Engineer: The target is a phasin domain-containing protein from Phyllobacterium.

Target sequence: MAIDWITTLQEQADFATQIAEDVNQTLDLPDLTPGQASRLYRTVEQGAQTFDRIIDEMEQHDLDVSLTAAAETIADVWTNLSVATANKVRVLQGLAPIEFPRSKDEA

Starting nanobody: EVQLVESGGGLVQPGGSLRLSCAASGFTFSDYYMSWVRQAPGKGLEWIGRISTDGSTFYNPSLKSLVTISRDNSKNTLYLQMNSLRAEDTATYYCARDEGKSFILPLVLLDDEYWGQGTTVTVSS

Predicted structure:
Amino acid sequence: MAIDWITTLQEQADFATQIAEDVNQTLDLPDLTPGQASRLYRTVEQGAQTFDRIIDEMEQHDLDVSLTAAAETIADVWTNLSVATANKVRVLQGLAPIEFPRSKDEA
Amino acid sequence: EVQLVESGGGLVQPGGSLRLSCAASGFTFSDYYMSWVRQAPGKGLEWIGRISTDGSTFYNPSLKSLVTISRDNSKNTLYLQMNSLRAEDTATYYCARDEGKSFILPLVLLDDEYWGQGTTVTVSS
């Protein structure tokens, strides 16, 4: 029937928060290998891509601005995790971290 | 020796259903949380959900309408029921012994003896 977007976003936000706690804990492991960091990055990227599909679905329904803003906040969590994990992979491989574009950059 | 063996994979048509099993041995199954994880070809690992020792479940919210996790402690077996399958659900499905505190840490440590070898599900007409 109709999608309950408020409940959907609440569940997605709770999940993203739990994932973020787990990812940050994992990034702090002293013996994390480049292979393990790469696996973490790919796992985070899979989660981010899944949430992007939810945003695409929301855009098809012309939803209220407050729902769209909440979804962007969740998307920012996924983006920050992607950047952190990608940079961990780079640092463990002997490369300098890089800055990735953010959705709210003035560029 | 901890041993987890997944089974029940195969070819299924879109819209179909499939039940996967995970046979556990070498540890006291009823004392541990268990998880299901999947990996599509060329993609990262995707956590599906977990089931606690008392049977309480927690799911990835993006998958929760597709899946139901159950366990039978008398048979040392974990189950994953999947419904309304789509091509994007094509993946290798793994069961894992879960320590109950972190979803992501077991995914990162893959060489942990607490993972099965996986069973492959292909959703195709």
């Amino acid at each position: 029937m109709a999608i309950d977007w408020i409940t959907t976003l609440q569940e997605q936000a709770d999940f993203a928060t739990q994932i973020a706690e787990d990812v940050n804990q994992t990034l702090d492991l002293p013996d994390l290998t480049p292979g393990q960091a790469s696996r973490l990055y790919r796992t985070v990227e899979q989660g981010a891509q899944t949430f992007d599909r939810i945003i695409d679905e929301m855009e098809q329904h012309d939803l209220d601005v407050s729902l769209t803003a909440a979804a962007e906040t969740i998307a920012d969590v996924w983006t920050n995790l992607s950047v952190a994990t990608a940079n961990k992979v780079r640092v463990l491989q002997g490369l300098a971290p890089i800055e990735f574009p953010r959705s709210k950059d003035e560029a | 020796e901890v041993q987890l063996v997944e089974s029940g994979g195969g070819l299924v048509q879109p819209g179909g259903s499939l039940r996967l099993s995970c046979a556990a041995s070498g540890f006291t199954f009823s004392d541990y949380y268990m998880s299901w994880v999947r990996q599509a070809p060329g993609k990262g690992l995707e956590w599906i959900g977990r089931i606690s020792t008392d049977g309480s479940t927690f799911y990835n919210p993006s998958l929760k309408s597709l899946v139901t996790i159950s366990r039978d402690n008398s048979k040392n077996t974990l189950y994953l029921q999947m419904n309304s399958l789509r091509a994007e659900d094509t993946a290798t499905y793994y069961c894992a012994r879960d320590e109950g505190k972190s979803f992501i840490l077991p995914l990162v440590l893959l060489d942990d003896e607490y993972w099965g070898q996986g069973t492959t599900v292909t959703v195709s007409s």

Analyst: Every structure and outcome here is a computed prediction, with no experimental test behind it.

Engineer: With each chain numbered sequentially, the first trial is L107→D in the binder's CDR3. What happens?

Analyst: The predicted effect is neutral, so the starting design remains the baseline. Leucine only grazes target R39 and T43, and aspartate has no lasting contact. The pose shifts, with binder L105 and P106 taking over contacts to target D22 from F103 and I104.

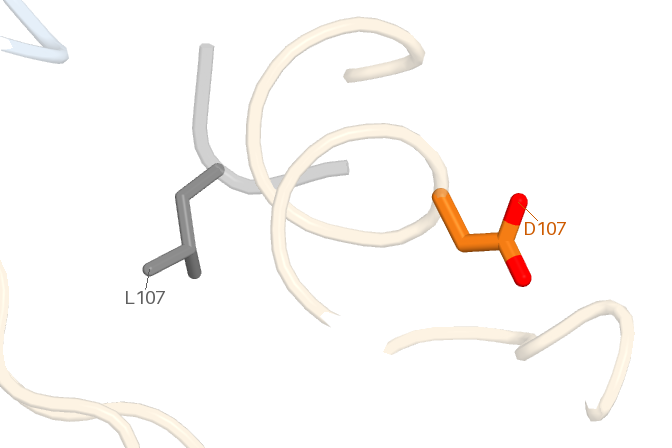
L107→D, with the old side chain gray, the new one orange and the old binder overlaid on the new pose; target residues, blue in close-ups, are too distant to appear. Here and below, any dashes link polar atoms that lie close in one sampled model; the description keeps to bonds found in a majority of the models.

Engineer: What about S102→N, in the same loop?

Analyst: It is a better predicted binder and becomes the baseline. Serine hydrogen-bonds to target D22, whereas asparagine rests against D22 and hydrogen-bonds to target Q25, plausibly thanks to its longer reach. Binder I104 also gains a backbone hydrogen bond to D22.

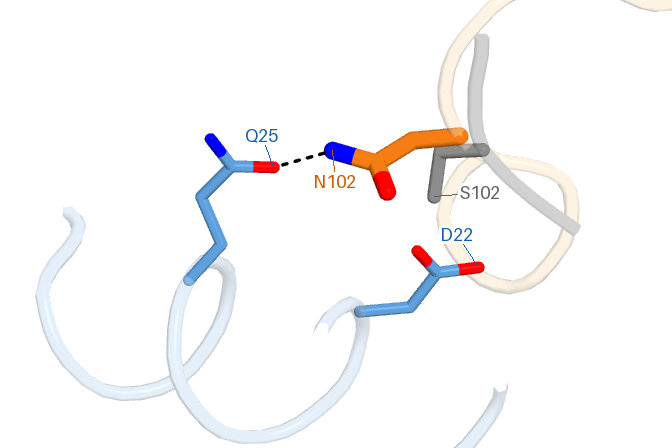
S102→N beside target D22 and Q25.

Engineer: And L107→D on this new baseline?

Analyst: Here it is expected to hurt, so leucine stays. A faint contact with target R39 disappears, as do the hydrogen bonds from binder N102 to target Q25 and binder E46 to target T50. The cost may therefore be indirect.

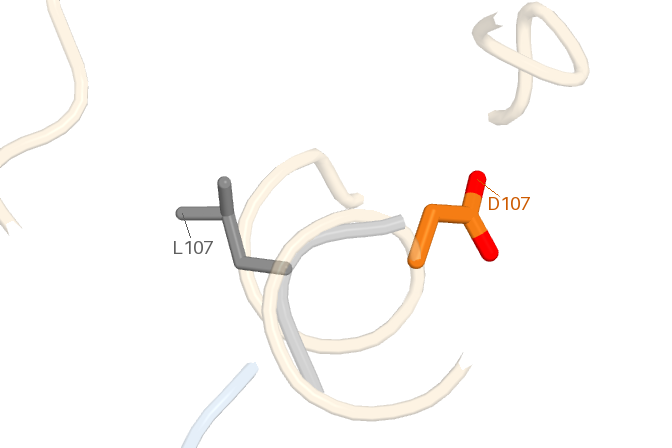
L107→D, with the old binder overlaid on the new pose and no target residue near enough to draw.

Engineer: How does K101→E/F103→M in CDR3 fare?

Analyst: The predicted effect is positive, and both mutations carry forward. Methionine keeps phenylalanine's contacts with target F15, Q18 and I19 and its backbone hydrogen bond to D22. Glutamate brushes D22, while lysine has no stable partner. Binder N102 gains hydrogen bonds to target T26 and the D22 backbone, though binder I104 loses its bond to D22. Neither mutation can take the credit alone.

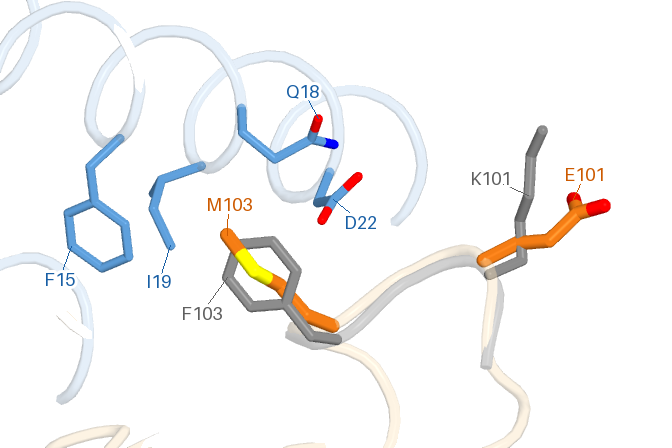
K101→E/F103→M with target F15, Q18, I19 and D22.

Engineer: What does M103→I do?

Analyst: It is expected to enhance affinity and joins the baseline. Isoleucine gives up target F15 and Q18 but keeps I19 and the backbone bond to D22. Its compact, branched shape may fit this hydrophobic spot on the helix better than flexible methionine does.

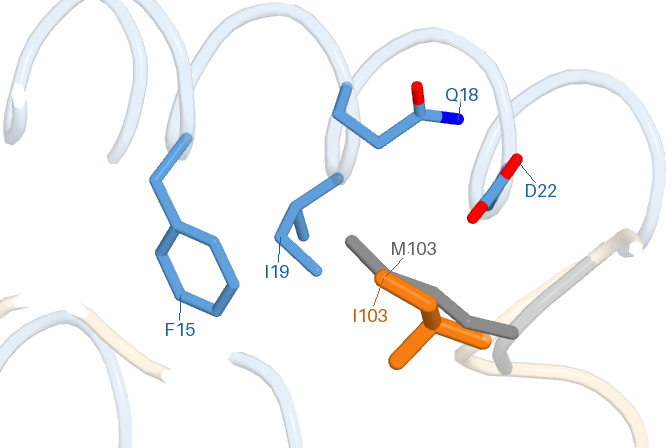
M103→I with target F15, Q18, I19 and D22.

Engineer: And I103→M/E113→D?

Analyst: That is a poorer predicted binder, and the baseline holds. Methionine keeps the backbone bond to target D22 but leans on Q18 instead of I19. Binder position 113, also in CDR3, has no persistent contact either way, so position 103 is the likelier cause.

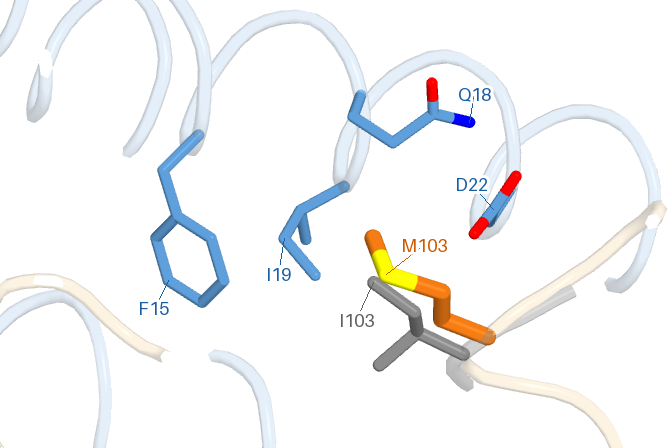
I103→M near target F15, Q18, I19 and D22.

Engineer: What comes of N102→P/L110→M?

Analyst: Predicted affinity is about unchanged, and neither is kept. Proline stays against target D22 but loses asparagine's hydrogen bonds to D22, Q25 and T26, which suggests they are dispensable. At CDR3 position 110, methionine lies against target R39 as leucine does.

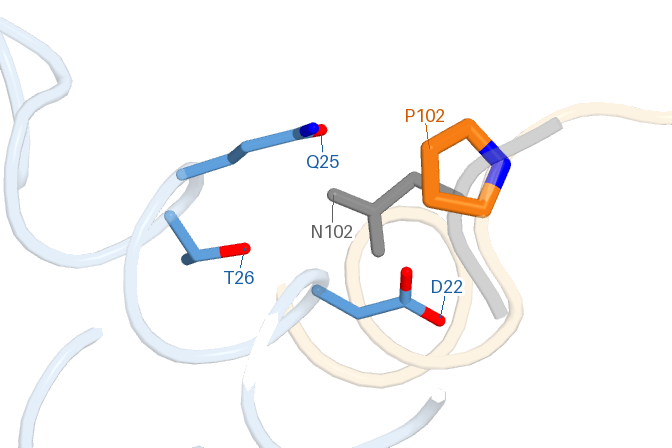
N102→P with target D22, Q25 and T26.

Engineer: How about E101→H/I103→V?

Analyst: The pair is expected to reduce affinity sharply and is dropped. Histidine, like glutamate, only skims target D22. Valine retains the backbone bond to D22 but loses target I19, perhaps because it is a carbon shorter than isoleucine. A cost from histidine cannot be excluded.

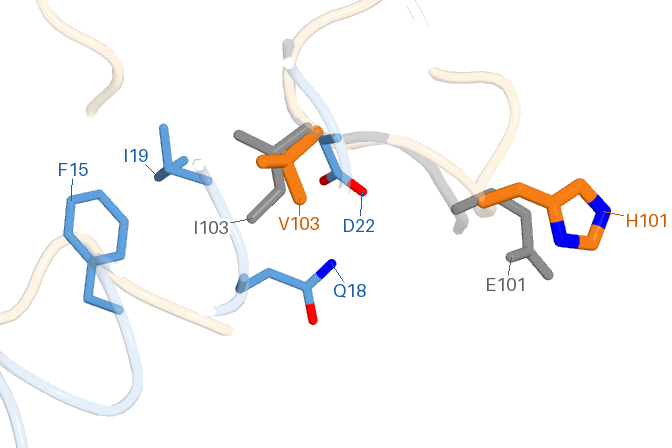
E101→H/I103→V with target F15, Q18, I19 and D22.

Engineer: What happens one residue along, with I104→H?

Analyst: The predicted effect is strongly negative, so isoleucine stays. It nestles against target I19, D22 and V23, whereas histidine makes only a backbone hydrogen bond to D22. The pose shifts, and binder N102 loses its hold on D22. A polar ring probably suits this largely hydrophobic patch poorly.

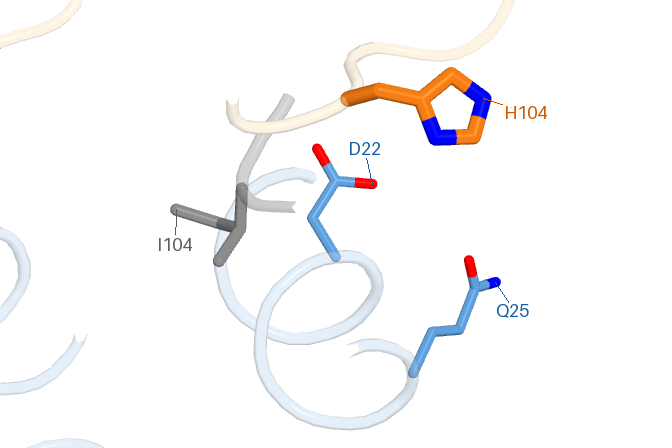
I104→H with target D22 and Q25, the old binder overlaid on the new pose.

Engineer: And D31→S, in CDR1?

Analyst: It is expected neither to help nor to hurt, and the baseline stands. Neither aspartate nor serine engages the target consistently.

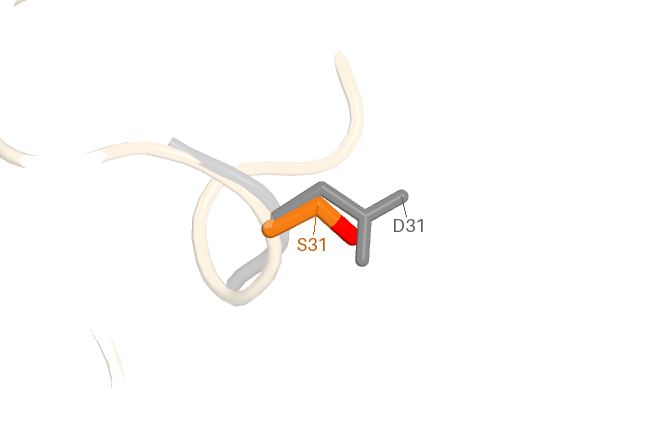
D31→S, with no target residue close enough to show.

Engineer: What about N102→M/V108→Q in CDR3?

Analyst: This is expected to be a weaker binder and is set aside. Methionine touches target D22 and Q25 without asparagine's hydrogen bonds. Valine sits against target T26, Q36 and L40 and makes a backbone hydrogen bond to R39, all of which glutamine loses. The pose moves, pulling binder I103 off target I19 and binder I104 off target V23. Losing the nonpolar valine may matter most, but the trial does not isolate it.

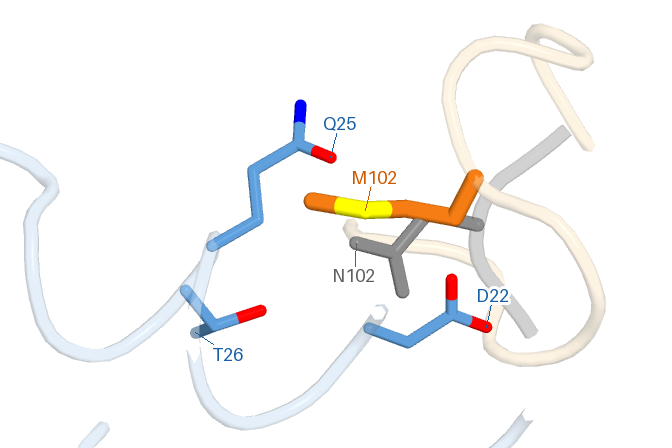
N102→M with target D22, Q25 and T26.

Engineer: How does Y33→W in CDR1 compare?

Analyst: Predicted binding stays about level, so tyrosine remains. Neither ring has a steady partner on the target.

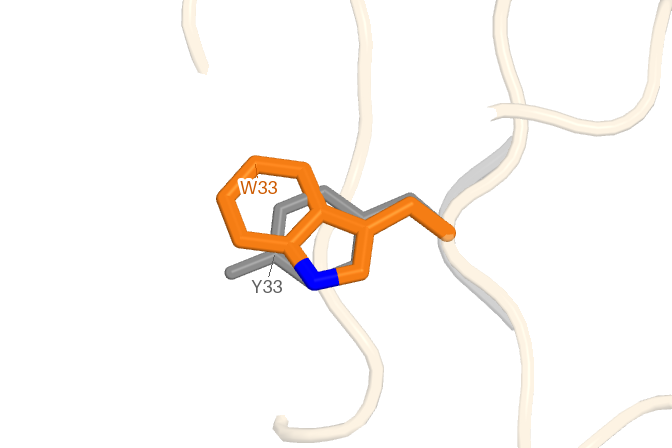
Y33→W, with no target residue within drawing range.

Engineer: What if the binder goes back to serine, with N102→S?

Analyst: The predicted effect is neutral, and the baseline keeps asparagine. Serine merely brushes target D22, losing the hydrogen bonds to D22, Q25 and T26, while binder G42 gains a backbone bond to target R42. Asparagine's earlier advantage seems to depend on its neighbours, which have since changed.

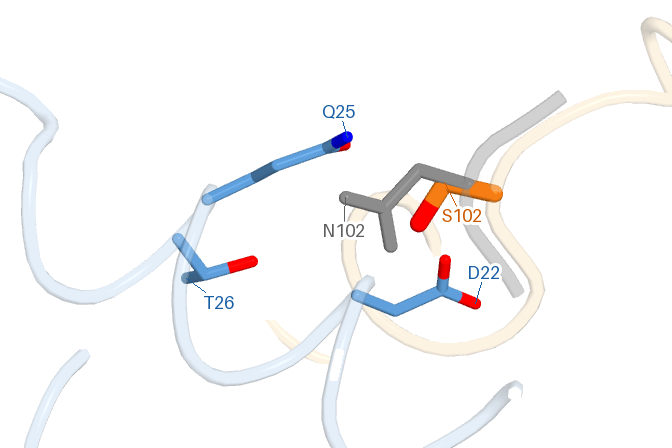
N102→S with target D22, Q25 and T26.

Engineer: And L107→W?

Analyst: It is expected to hurt badly and is not kept. Both side chains make only glancing contact with target R39 and T43, and binder K43 loses its backbone bond to target R42. Tryptophan's bulk may be hard to accommodate, but the contacts do not explain so large an effect.

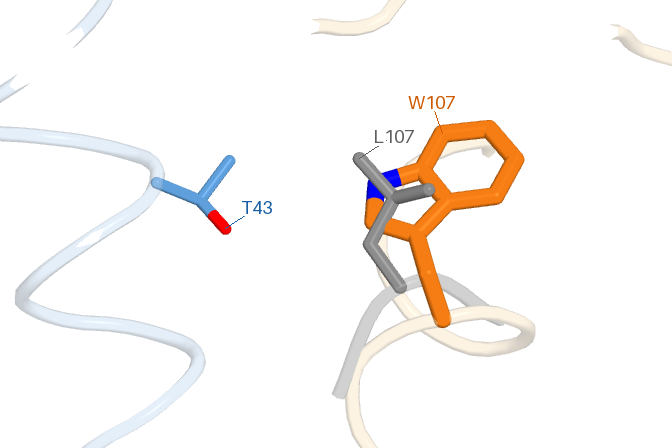
L107→W beside target T43.

Engineer: What does I103→F give?

Analyst: A much poorer predicted binder, so isoleucine stays. Phenylalanine preserves the backbone bond to target D22 but loses I19. Binder I104 also parts from target V23, although binder L109 picks up target Q36. The ring may keep the loop from seating closely.

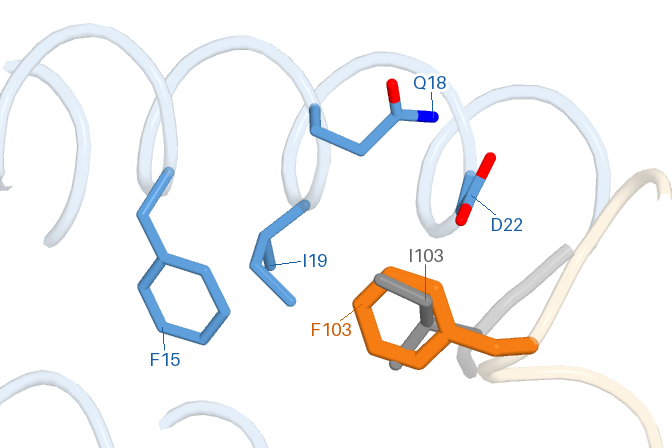
I103→F with target F15, Q18, I19 and D22.

Engineer: And the combination N102→S/I103→F?

Analyst: Its predicted effect is strongly negative, leaving the baseline in place. Serine again loses asparagine's hydrogen bonds. Phenylalanine now reaches target F15, Q18 and I19 but lacks the backbone bond to D22, and binder I104 loses target I19 and V23. The single mutations point to phenylalanine as the main cause.

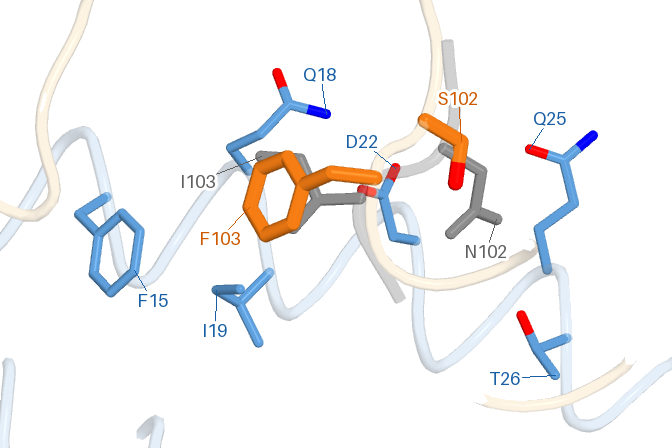
N102→S/I103→F with target F15, Q18, I19, D22, Q25 and T26.

Engineer: How about E101→N?

Analyst: Little change in affinity is expected, and glutamate is retained. Both residues just graze target D22, though binder N102 loses its bond to the D22 backbone. A negative charge at 101 appears unnecessary.

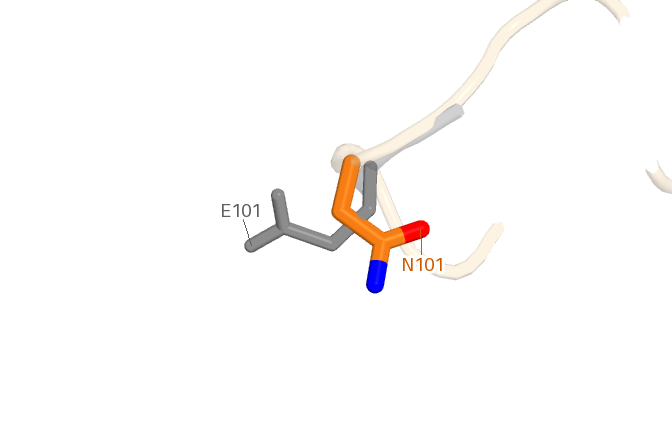
E101→N, with no target residue near enough to appear.

Engineer: What happens with I104→R?

Analyst: It is expected to be a far weaker binder and is dropped. Isoleucine contacts target I19, D22 and V23, but the arginine variant cannot be placed reliably, so its contacts are unknown. A long, charged side chain is presumably a poor match for I19 and V23, even with acidic D22 nearby.

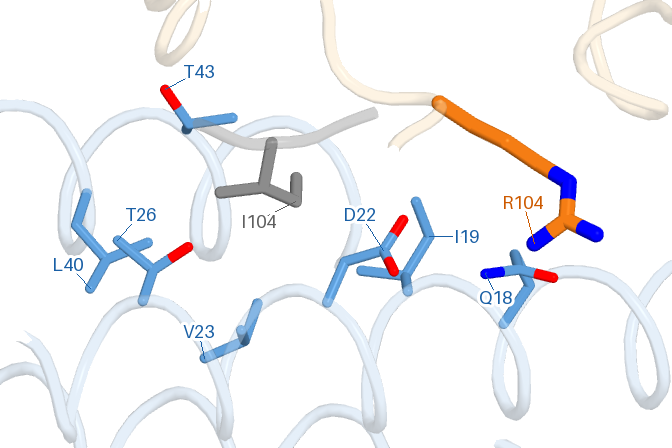
I104→R overlaid on the earlier design's pose, with target Q18, I19, D22, V23, T26, L40 and T43.

Engineer: Which design is best overall?

Analyst: The one carrying K101→E/S102→N/F103→I. It is a far better predicted binder than the start, with a confidently modelled interface.

Final sequence: EVQLVESGGGLVQPGGSLRLSCAASGFTFSDYYMSWVRQAPGKGLEWIGRISTDGSTFYNPSLKSLVTISRDNSKNTLYLQMNSLRAEDTATYYCARDEGENIILPLVLLDDEYWGQGTTVTVSS

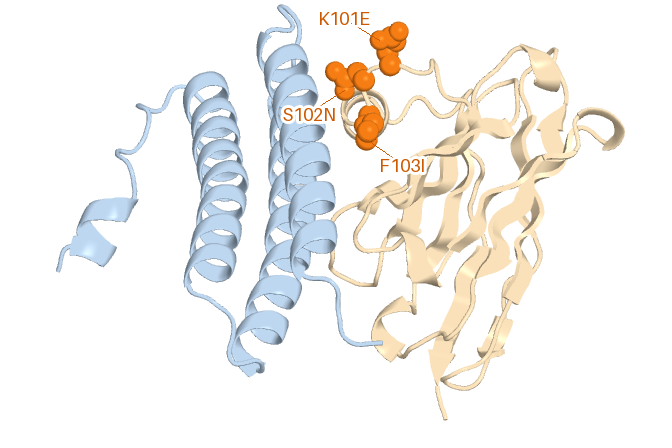
The final complex, with the target pale blue, the binder pale orange and the side chains changed by K101→E/S102→N/F103→I as orange spheres.

Engineer: So what does this target want from a binder?

Analyst: The predictions favor branched, nonpolar CDR3 side chains against its helices. Binder I103 and I104 together cover target I19, D22 and V23, with a backbone hydrogen bond from I103 to D22. Binder V108 meets target T26, Q36, R39 and L40, and binder L110 rests on R39. Asparagine at binder 102 adds hydrogen bonds, though serine does about as well beside E101 and I103.

The framework also takes part, although its preferences are untested. Binder W47, N60 and P61 gather around target F15, and binder K64 forms a salt bridge with target E11. Binder S62, K43 and E46 hydrogen-bond to target Q12, R42 and T50, respectively.

In the binder, the predictions argue against phenylalanine or methionine at 103, histidine or arginine at 104, and tryptophan or aspartate at 107. Valine at 103 and glutamine at 108 are suspect too, though each appears only alongside another mutation.